# Nanobody substitutions at a Chloroflexota nitroreductase interface

Target nitroreductase: MNKFGNYLSEVFKENFKLIKYFSKFHLWVLRISKYTFLNSLIGIPVLVLITTGRSSGKERYAPLTYFPDEDSFMIVASNGGNKIPPNWYRNLIKQDLVNVIINNENYKCTYNVLESEEREIAWIKINKIYSKYSEYEEISGRVIPVIKLTPIN

Starting nanobody, numbered sequentially: QVQLVESGGGLVQAGGSLRLSCAASGYTSSILAMGWFRQAPGKEREGVAAMNLNTGRTLYADSVKGRFTISRDKGKNTVYLQMDSLKPEDTATYYCAAAIRVGVGLLGYQWGQGTQVTVSS

Computed backbone of the complex, before any changes:
Amino acid sequence: MNKFGNYLSEVFKENFKLIKYFSKFHLWVLRISKYTFLNSLIGIPVLVLITTGRSSGKERYAPLTYFPDEDSFMIVASNGGNKIPPNWYRNLIKQDLVNVIINNENYKCTYNVLESEEREIAWIKINKIYSKYSEYEEISGRVIPVIKLTPIN
Amino acid sequence: QVQLVESGGGLVQAGGSLRLSCAASGYTSSILAMGWFRQAPGKEREGVAAMNLNTGRTLYADSVKGRFTISRDKGKNTVYLQMDSLKPEDTATYYCAAAIRVGVGLLGYQWGQGTQVTVSS
């Protein structure tokens, strides 16, 4: 785990420019496999977040790792340490509700961008699973948002 | 940092066969999956086949099942697309794609330049 995490950190620094906002390949393999192909990344499960593009009005699909928390799911707007938040986050904060697909099932969710003590507790929990998020925060020069998605259905 | 180079395209008669190759170079140890997409003139790019490089699991579009086979070189990050029983509707530019792990919750995606496949009737 620590050697693998350190390797990923090295690769991240070298491959920072490979990060893409849209993932046609990943979305296709998830869809055609009914969410059983690339549905986890290094042991951390993946959901598909569906937002409305803030400029285009079109549906946008983002495969993201997530962290279960009781009846909710937490996602992290790290964008790999990029100074600019990911497009899915910038879309999400313009909406009241979002849809997610988990294990080939659609959920309508409210969301909460965690603040203060709640954010710090979540941050510690998430970093126990993947400790490189703190490095991403340093590189980004911003406080990385942690979002709690709560299903309403 | 990861480069994908396709080869093996060409002109072939309907019912014929072609084998496409995609060689990955650079930081290839981070590649999770490789696959093939295609784009015919006036159409959107569509998935054709993919392989999980860790498990060997394969996926195919319904339109190519039983005719196309994705495979890989043992110990190398080169994947192949064996295309048999080709039809004129398989005419397209074929693109290699890779999903690359760059961090937790973070993927990079790389595409090749494409190779033309033309199937004449």

All structures and binding effects were predicted by computation, and none was measured experimentally.

## Binder positions near the target's Leu18–Phe25 helix

The first mutant combined p.Leu32Met in CDR1 with p.Tyr109Leu in CDR3. Leu32 had touched target Leu38, while Tyr109 had lain against target Ser23 and hydrogen-bonded to His26. The mutant ranked better and became the parent. In a shifted pose, Met32 had no steady partner, but Leu109 met target Tyr21, Phe22 and Phe25 and formed a backbone-to-backbone hydrogen bond with Leu18. Leucine's fit among these aromatic rings may have helped, although neither substitution was tested alone.

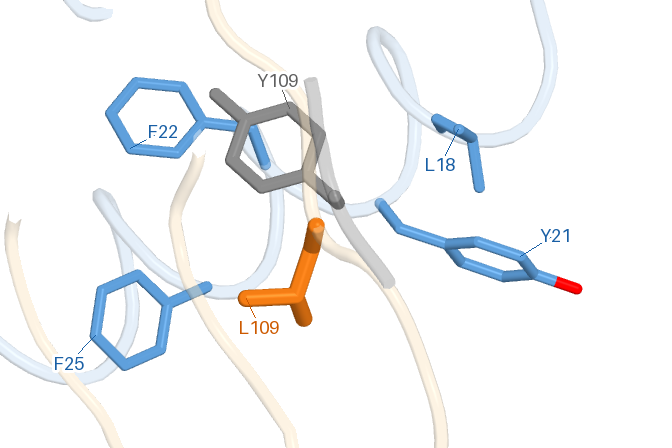
p.Tyr109Leu near target Leu18, Tyr21, Phe22 and Phe25, with the old side chain gray, the new one orange and target residues blue. Dashes in these pictures mark polar contacts in a single prediction; the text goes by what most predictions agree on, which may be fewer bonds.

Next, p.Ala33Thr and p.Leu109Val altered two residues touching target Phe25. Predicted binding was greatly reduced. No reliable pose emerged; the β-branched side chains may have fitted poorly around that ring.

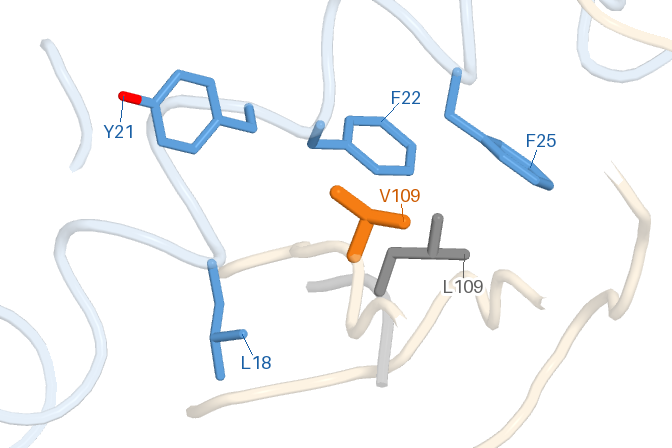
p.Leu109Val near target Leu18, Tyr21, Phe22 and Phe25.

## CDR2 at target Thr36 and Phe37, with CDR3

Binder Arg57 hydrogen-bonded to target Thr36, including its backbone, and rested against target Phe37. p.Arg57Ser was combined with p.Gly103Ala, at a position without steady contacts, and p.Leu109Tyr, at the aromatic patch. This mutant ranked far worse and could not be placed with confidence. Serine was probably too short to reproduce the arginine's bonds.

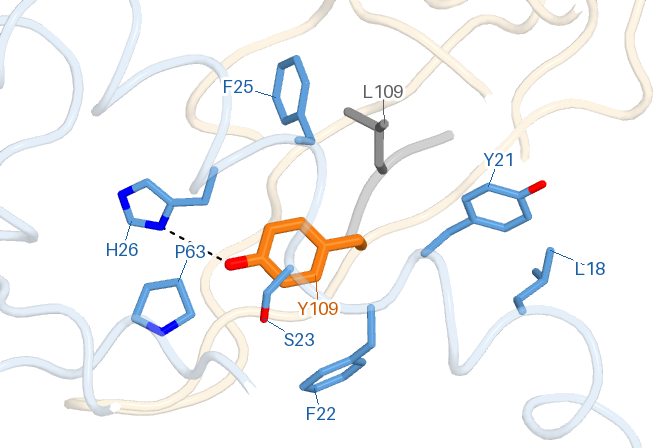
p.Leu109Tyr near target Phe22, Ser23, Phe25 and His26.

p.Arg57Phe replaced the same arginine, while p.Gly108Ala enlarged a residue that grazed target Leu18, Ile19 and Phe22. The pair was predicted to destabilize the complex severely, leaving the pose uncertain. A phenyl ring could offer Thr36 no comparable hydrogen bonds.

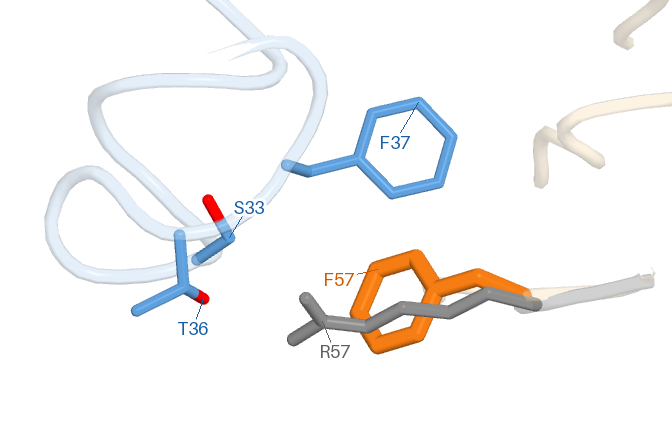
p.Arg57Phe near target Ser33, Thr36 and Phe37.

p.Ala50Leu, p.Asn52Leu and p.Leu109Phe changed residues contacting target Phe25, Phe37 and the aromatic patch, respectively. The ranking was much worse, with no dependable pose. Although hydrophobic groups suit aromatic surfaces, the combined bulk may have been excessive.

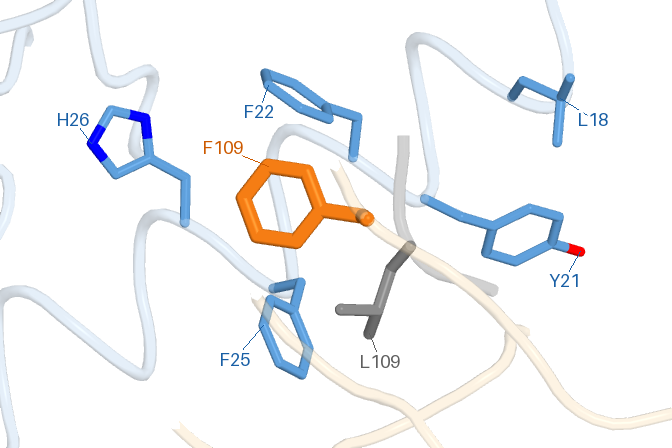
p.Leu109Phe near target Tyr21, Phe22, Phe25 and His26.

p.Arg57Ser and p.Leu109Tyr were then paired with p.Val104Pro, where valine had only brushed target Tyr136. Predicted binding was reduced. The pose shifted: Pro104 reached target Tyr130, Lys132 and Tyr136, and Tyr109 regained the hydrogen bond to His26, but Ser57 scarcely reached Phe37. Losing the bonds to target Thr36 and Leu18 plausibly outweighed the gains.

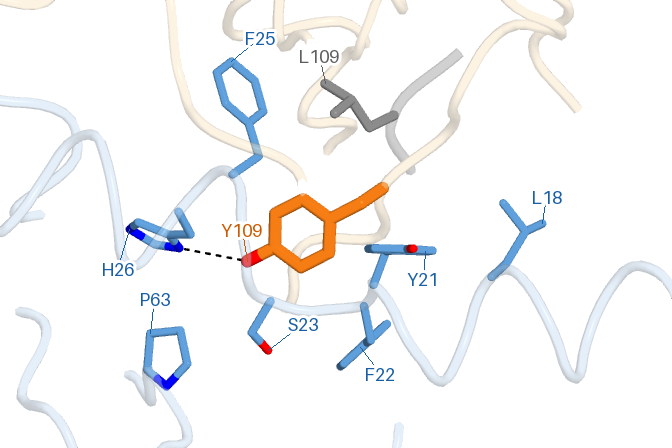
p.Leu109Tyr near target Leu18, Phe22, Ser23, Phe25 and His26.

p.Arg57Met changed the partner of target Thr36, and p.Leu106Ile reshaped a residue lying against target Phe12 and Gly80. This mutant ranked far below the parent and lacked a reliable pose. Methionine retained much of arginine's length but not its hydrogen-bond donors, a possible cause.

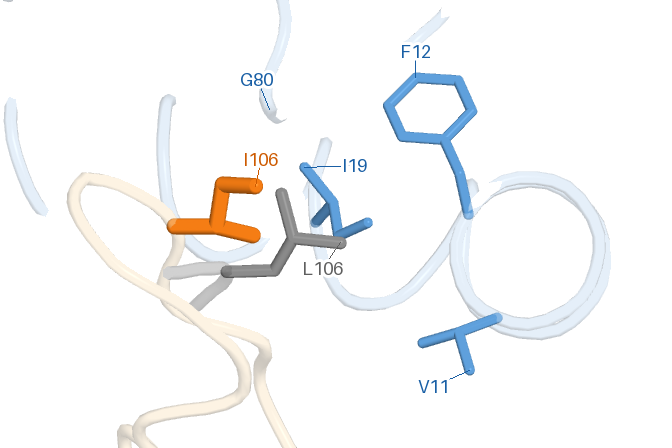
p.Leu106Ile near target Val11, Phe12, Ile19 and Gly80.

p.Ala50Ser, p.Arg57Tyr and p.Gly103Ser placed hydroxyl groups at the contact with target Phe25, the contact with Thr36 and an unengaged CDR3 position. Predicted binding fell sharply, and no pose was convincing. Tyrosine may have been a poor stand-in for the flexible arginine, and serine a poor neighbor for Phe25.

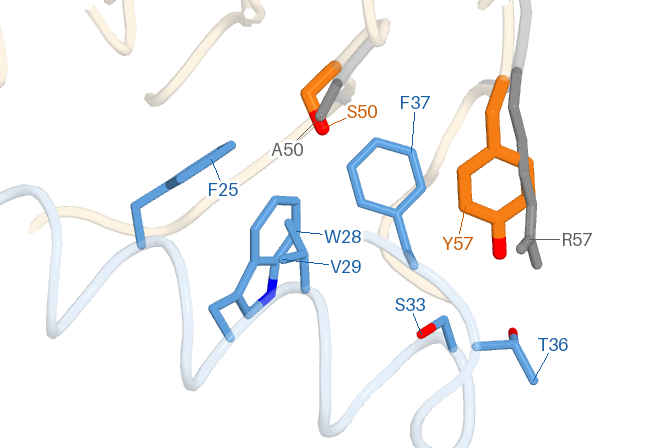
p.Arg57Tyr and p.Ala50Ser near target Phe25, Trp28, Thr36 and Phe37.

## CDR3 along the target's N-terminal helices

p.Leu106Ile, p.Leu107Gly and p.Gly108Tyr changed consecutive residues. Leu106 had contacted target Phe12 and Gly80, Leu107 had contacted Phe22 and Leu41, and Gly108 had skimmed Leu18, Ile19 and Phe22. The mutant was predicted to stabilize the complex greatly and became the parent.

Ile106 added target Leu8 and Ile19 to its partners, and Tyr108 lay across Asn15, Leu18 and Ile19. Gly107 made little contact, while binder Met32 now met target Phe22, Leu38 and Leu41, apparently taking over from Leu107. Binder Val102 lost target Asn15, and Leu109 lost Phe22. Moving bulk from position 107 to 108 probably covered the hydrophobic helices better, though no single substitution could be credited.

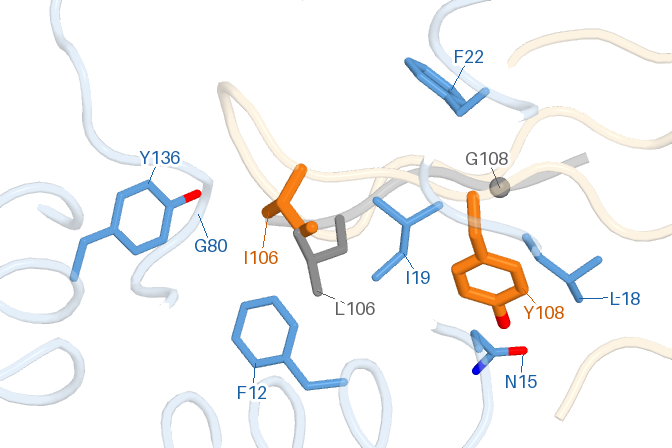
p.Leu106Ile and p.Gly108Tyr near target Phe12, Asn15, Leu18, Ile19 and Gly80.

p.Gly103Ala and p.Gly107Leu replaced glycines in light contact with the target, the former at Tyr130 and Tyr136, the latter at Ile19 and Phe22. The mutant ranked much worse, without a trustworthy pose. Leu107 had been accommodated earlier, so the remodelled loop may have left it no room, or position 103 may have needed glycine's flexibility.

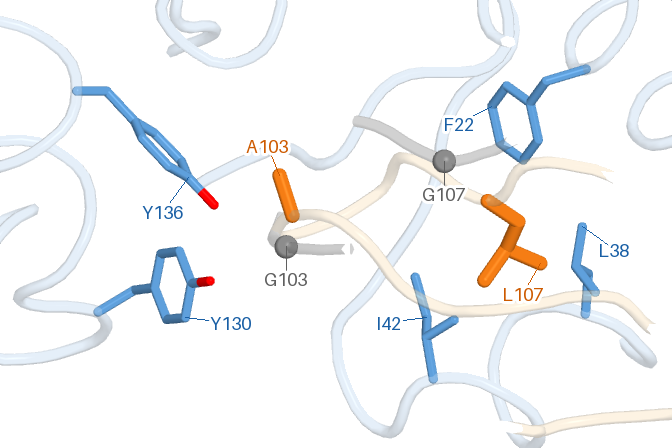
p.Gly107Leu and p.Gly103Ala near target Phe22, Leu38, Tyr130 and Tyr136.

p.Ile100Glu and p.Gly107Ile both affected residues at the edge of target Phe22. They were predicted to destabilize the complex strongly, and the binder's position was unresolved. Charge beside a hydrophobic surface or crowding in the loop could have been responsible.

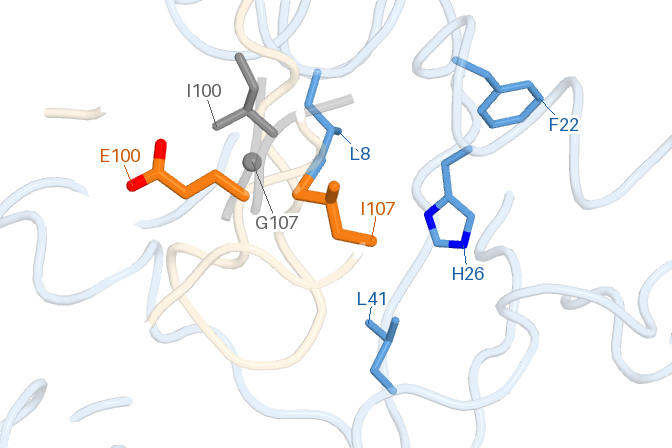
p.Gly107Ile and p.Ile100Glu near target Leu8, Phe22, His26 and Leu41.

p.Ala50Phe, p.Gly105Asp and p.Leu109Val were tested together. Ala50 had touched target Phe25, Gly105 had grazed Asn79 and Gly80, and Leu109 had bonded to Leu18 beside Tyr21 and Phe25. The mutant ranked worse. Phe50 reached target Trp28, Asp105 hydrogen-bonded to Thr65, and Val109 met the aromatic patch but lacked the Leu18 bond. Binder Met32, Ala33 and Phe37 lost target Leu38, Phe25 and Trp28, respectively, suggesting that new contacts had displaced existing ones.

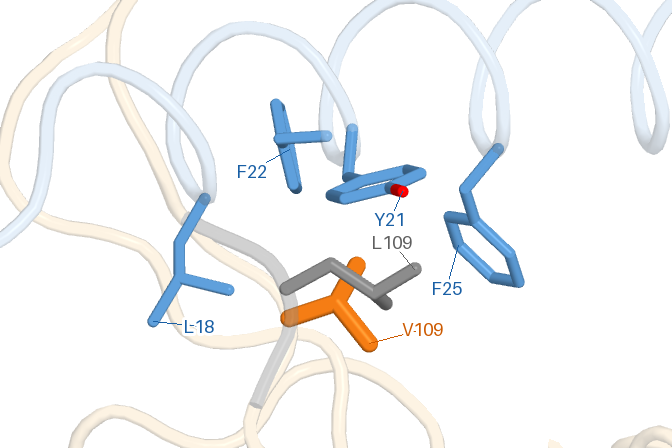
p.Leu109Val near target Leu18, Tyr21, Phe22 and Phe25.

## The CDR2 face and neighboring loops

p.Asn52Pro, p.Arg57Glu and p.Leu59Val changed three residues around target Phe37; Leu59 had also touched target Val29, Ile32 and Ser33. Predicted binding dropped steeply, with no credible pose. Proline could have distorted CDR2, glutamate lacked arginine's donors, and valine shortened a hydrophobic contact.

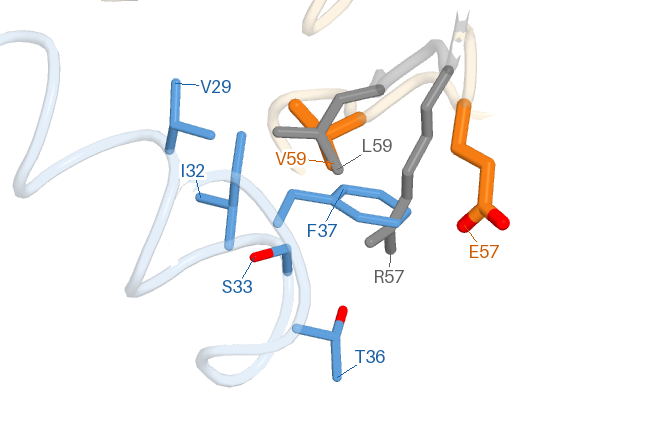
p.Leu59Val and p.Arg57Glu near target Val29, Ile32, Ser33, Thr36 and Phe37.

p.Tyr27Asp, at a CDR1 position without a steady partner, accompanied p.Asn52Trp, at the contact with target Phe37. The pair ranked far worse and gave no reliable pose. Tryptophan may have been too large, although an effect of Asp27 on CDR1's shape remained possible.

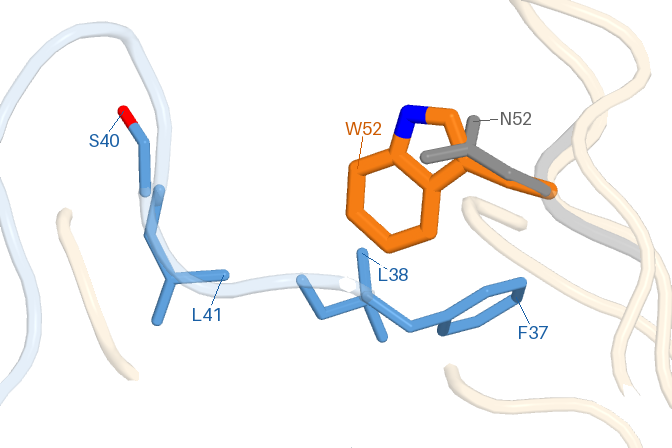
p.Asn52Trp near target Phe37, Leu38, Ser40 and Leu41.

p.Ala50Val and p.Ala99Gln enlarged alanines touching target Phe25, the latter also touching Phe22, while p.Tyr108Trp enlarged the ring over target Asn15, Leu18 and Ile19. The combination was predicted to destabilize the complex substantially. The pose was uncertain, perhaps because these close contacts left little spare volume.

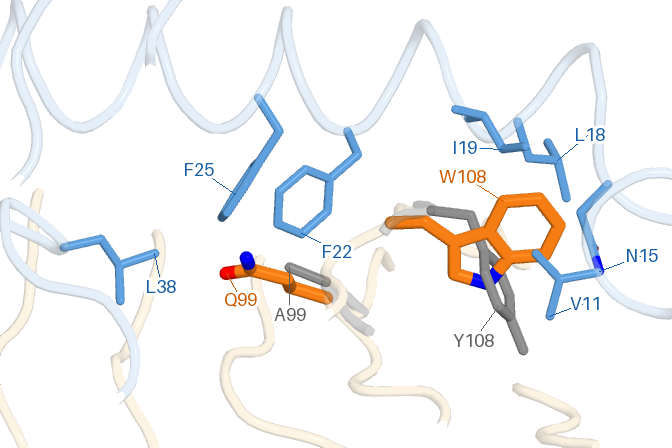
p.Tyr108Trp and p.Ala99Gln near target Asn15, Leu18, Ile19, Phe22 and Phe25.

## CDR3 residues 104–109 and their CDR2 neighbors

p.Gly105Phe and p.Gly107Leu added bulk where glycines had brushed target Asn79 and Gly80, and Ile19 and Phe22, respectively. A far worse ranking followed, with no well-defined pose. Two large side chains may have kept Ile106 from seating between them.

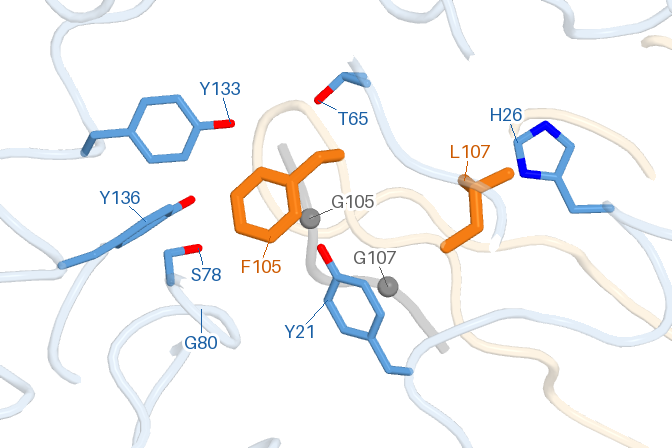
p.Gly105Phe and p.Gly107Leu near target Tyr21, His26, Thr65, Gly80 and Tyr133.

p.Arg57Lys kept the positive charge beside target Thr36, and p.Leu109Phe kept a hydrophobic group beside target Tyr21 and Phe25. Predicted binding was greatly reduced, and no pose was dependable. Arginine's forked hydrogen-bonding group or leucine's shape may have mattered beyond charge and hydrophobicity.

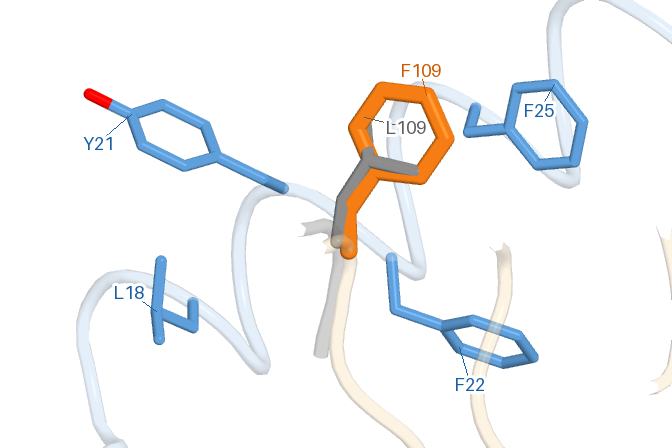
p.Leu109Phe near target Leu18, Tyr21, Phe22 and Phe25.

p.Ala50Glu, p.Val104Ile and p.Ile106Thr were combined. Ala50 had touched target Phe25, and Ile106 had met Leu8, Phe12, Ile19 and Gly80. Val104 had contacted target Ile42, Thr65 and Tyr130, with backbone hydrogen bonds to Tyr130 and Tyr136. The mutant ranked much worse and could not be placed reliably. Putting glutamate and threonine against hydrophobic surfaces was a likely cost.

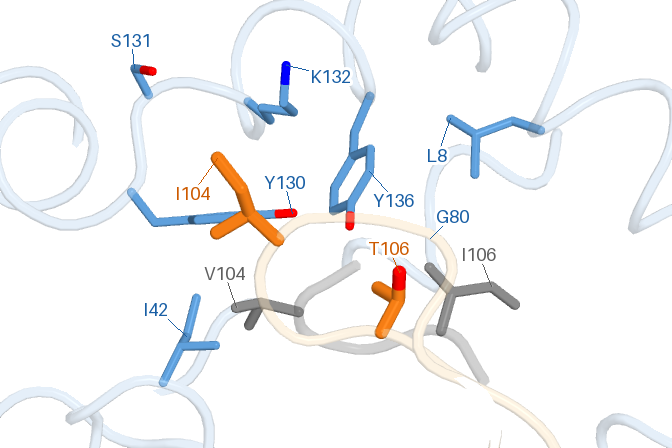
p.Ile106Thr and p.Val104Ile near target Leu8, Ile42, Gly80, Tyr130 and Tyr136.

## The interface as a whole

The best design carried p.Leu32Met, p.Leu106Ile, p.Leu107Gly, p.Gly108Tyr and p.Tyr109Leu. It ranked far better than the starting nanobody, with a confidently predicted interface.

Final sequence: QVQLVESGGGLVQAGGSLRLSCAASGYTSSIMAMGWFRQAPGKEREGVAAMNLNTGRTLYADSVKGRFTISRDKGKNTVYLQMDSLKPEDTATYYCAAAIRVGVGIGYLQWGQGTQVTVSS

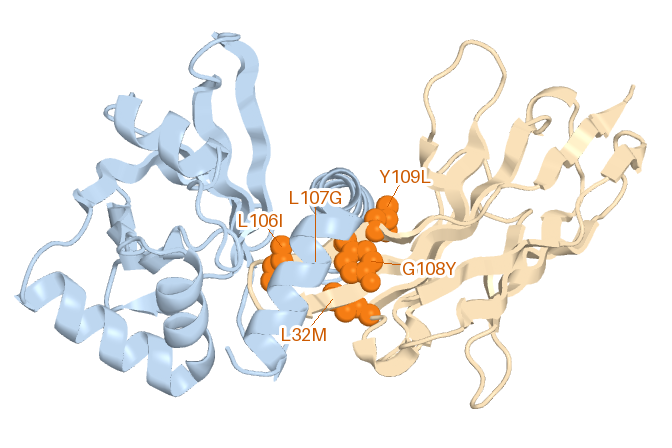
The final complex, with the target pale blue, the binder pale orange and side chains differing from the start shown as orange spheres.

The predictions favored close hydrophobic coverage of the target's N-terminal helices: binder Val102 at Tyr7 and Val11, Ile106 at Leu8, Phe12 and Ile19, Tyr108 over Leu18 and Ile19, and Leu109 at Tyr21 and Phe25. Flexible Met32 bridged target Phe22, Leu38 and Leu41. Alanines at binder positions 33, 50 and 99 surrounded target Phe25, alongside the nanobody's framework Phe37.

In CDR2, the favored arrangement placed compact Asn52 and aliphatic Leu59 against target Phe37, with Arg57 hydrogen-bonding to Thr36. Every mutant replacing that arginine ranked worse. The backbones of binder Val104 and Leu109 supplied further hydrogen bonds.

Because substitutions always came in groups, individual preferences remained inferences. With that caveat, the predictions argued against replacing Arg57, adding bulk or charge around target Phe25, enlarging Asn52, making position 106 polar, or adding side chains at glycines 103, 105 and 107 once Tyr108 was in place.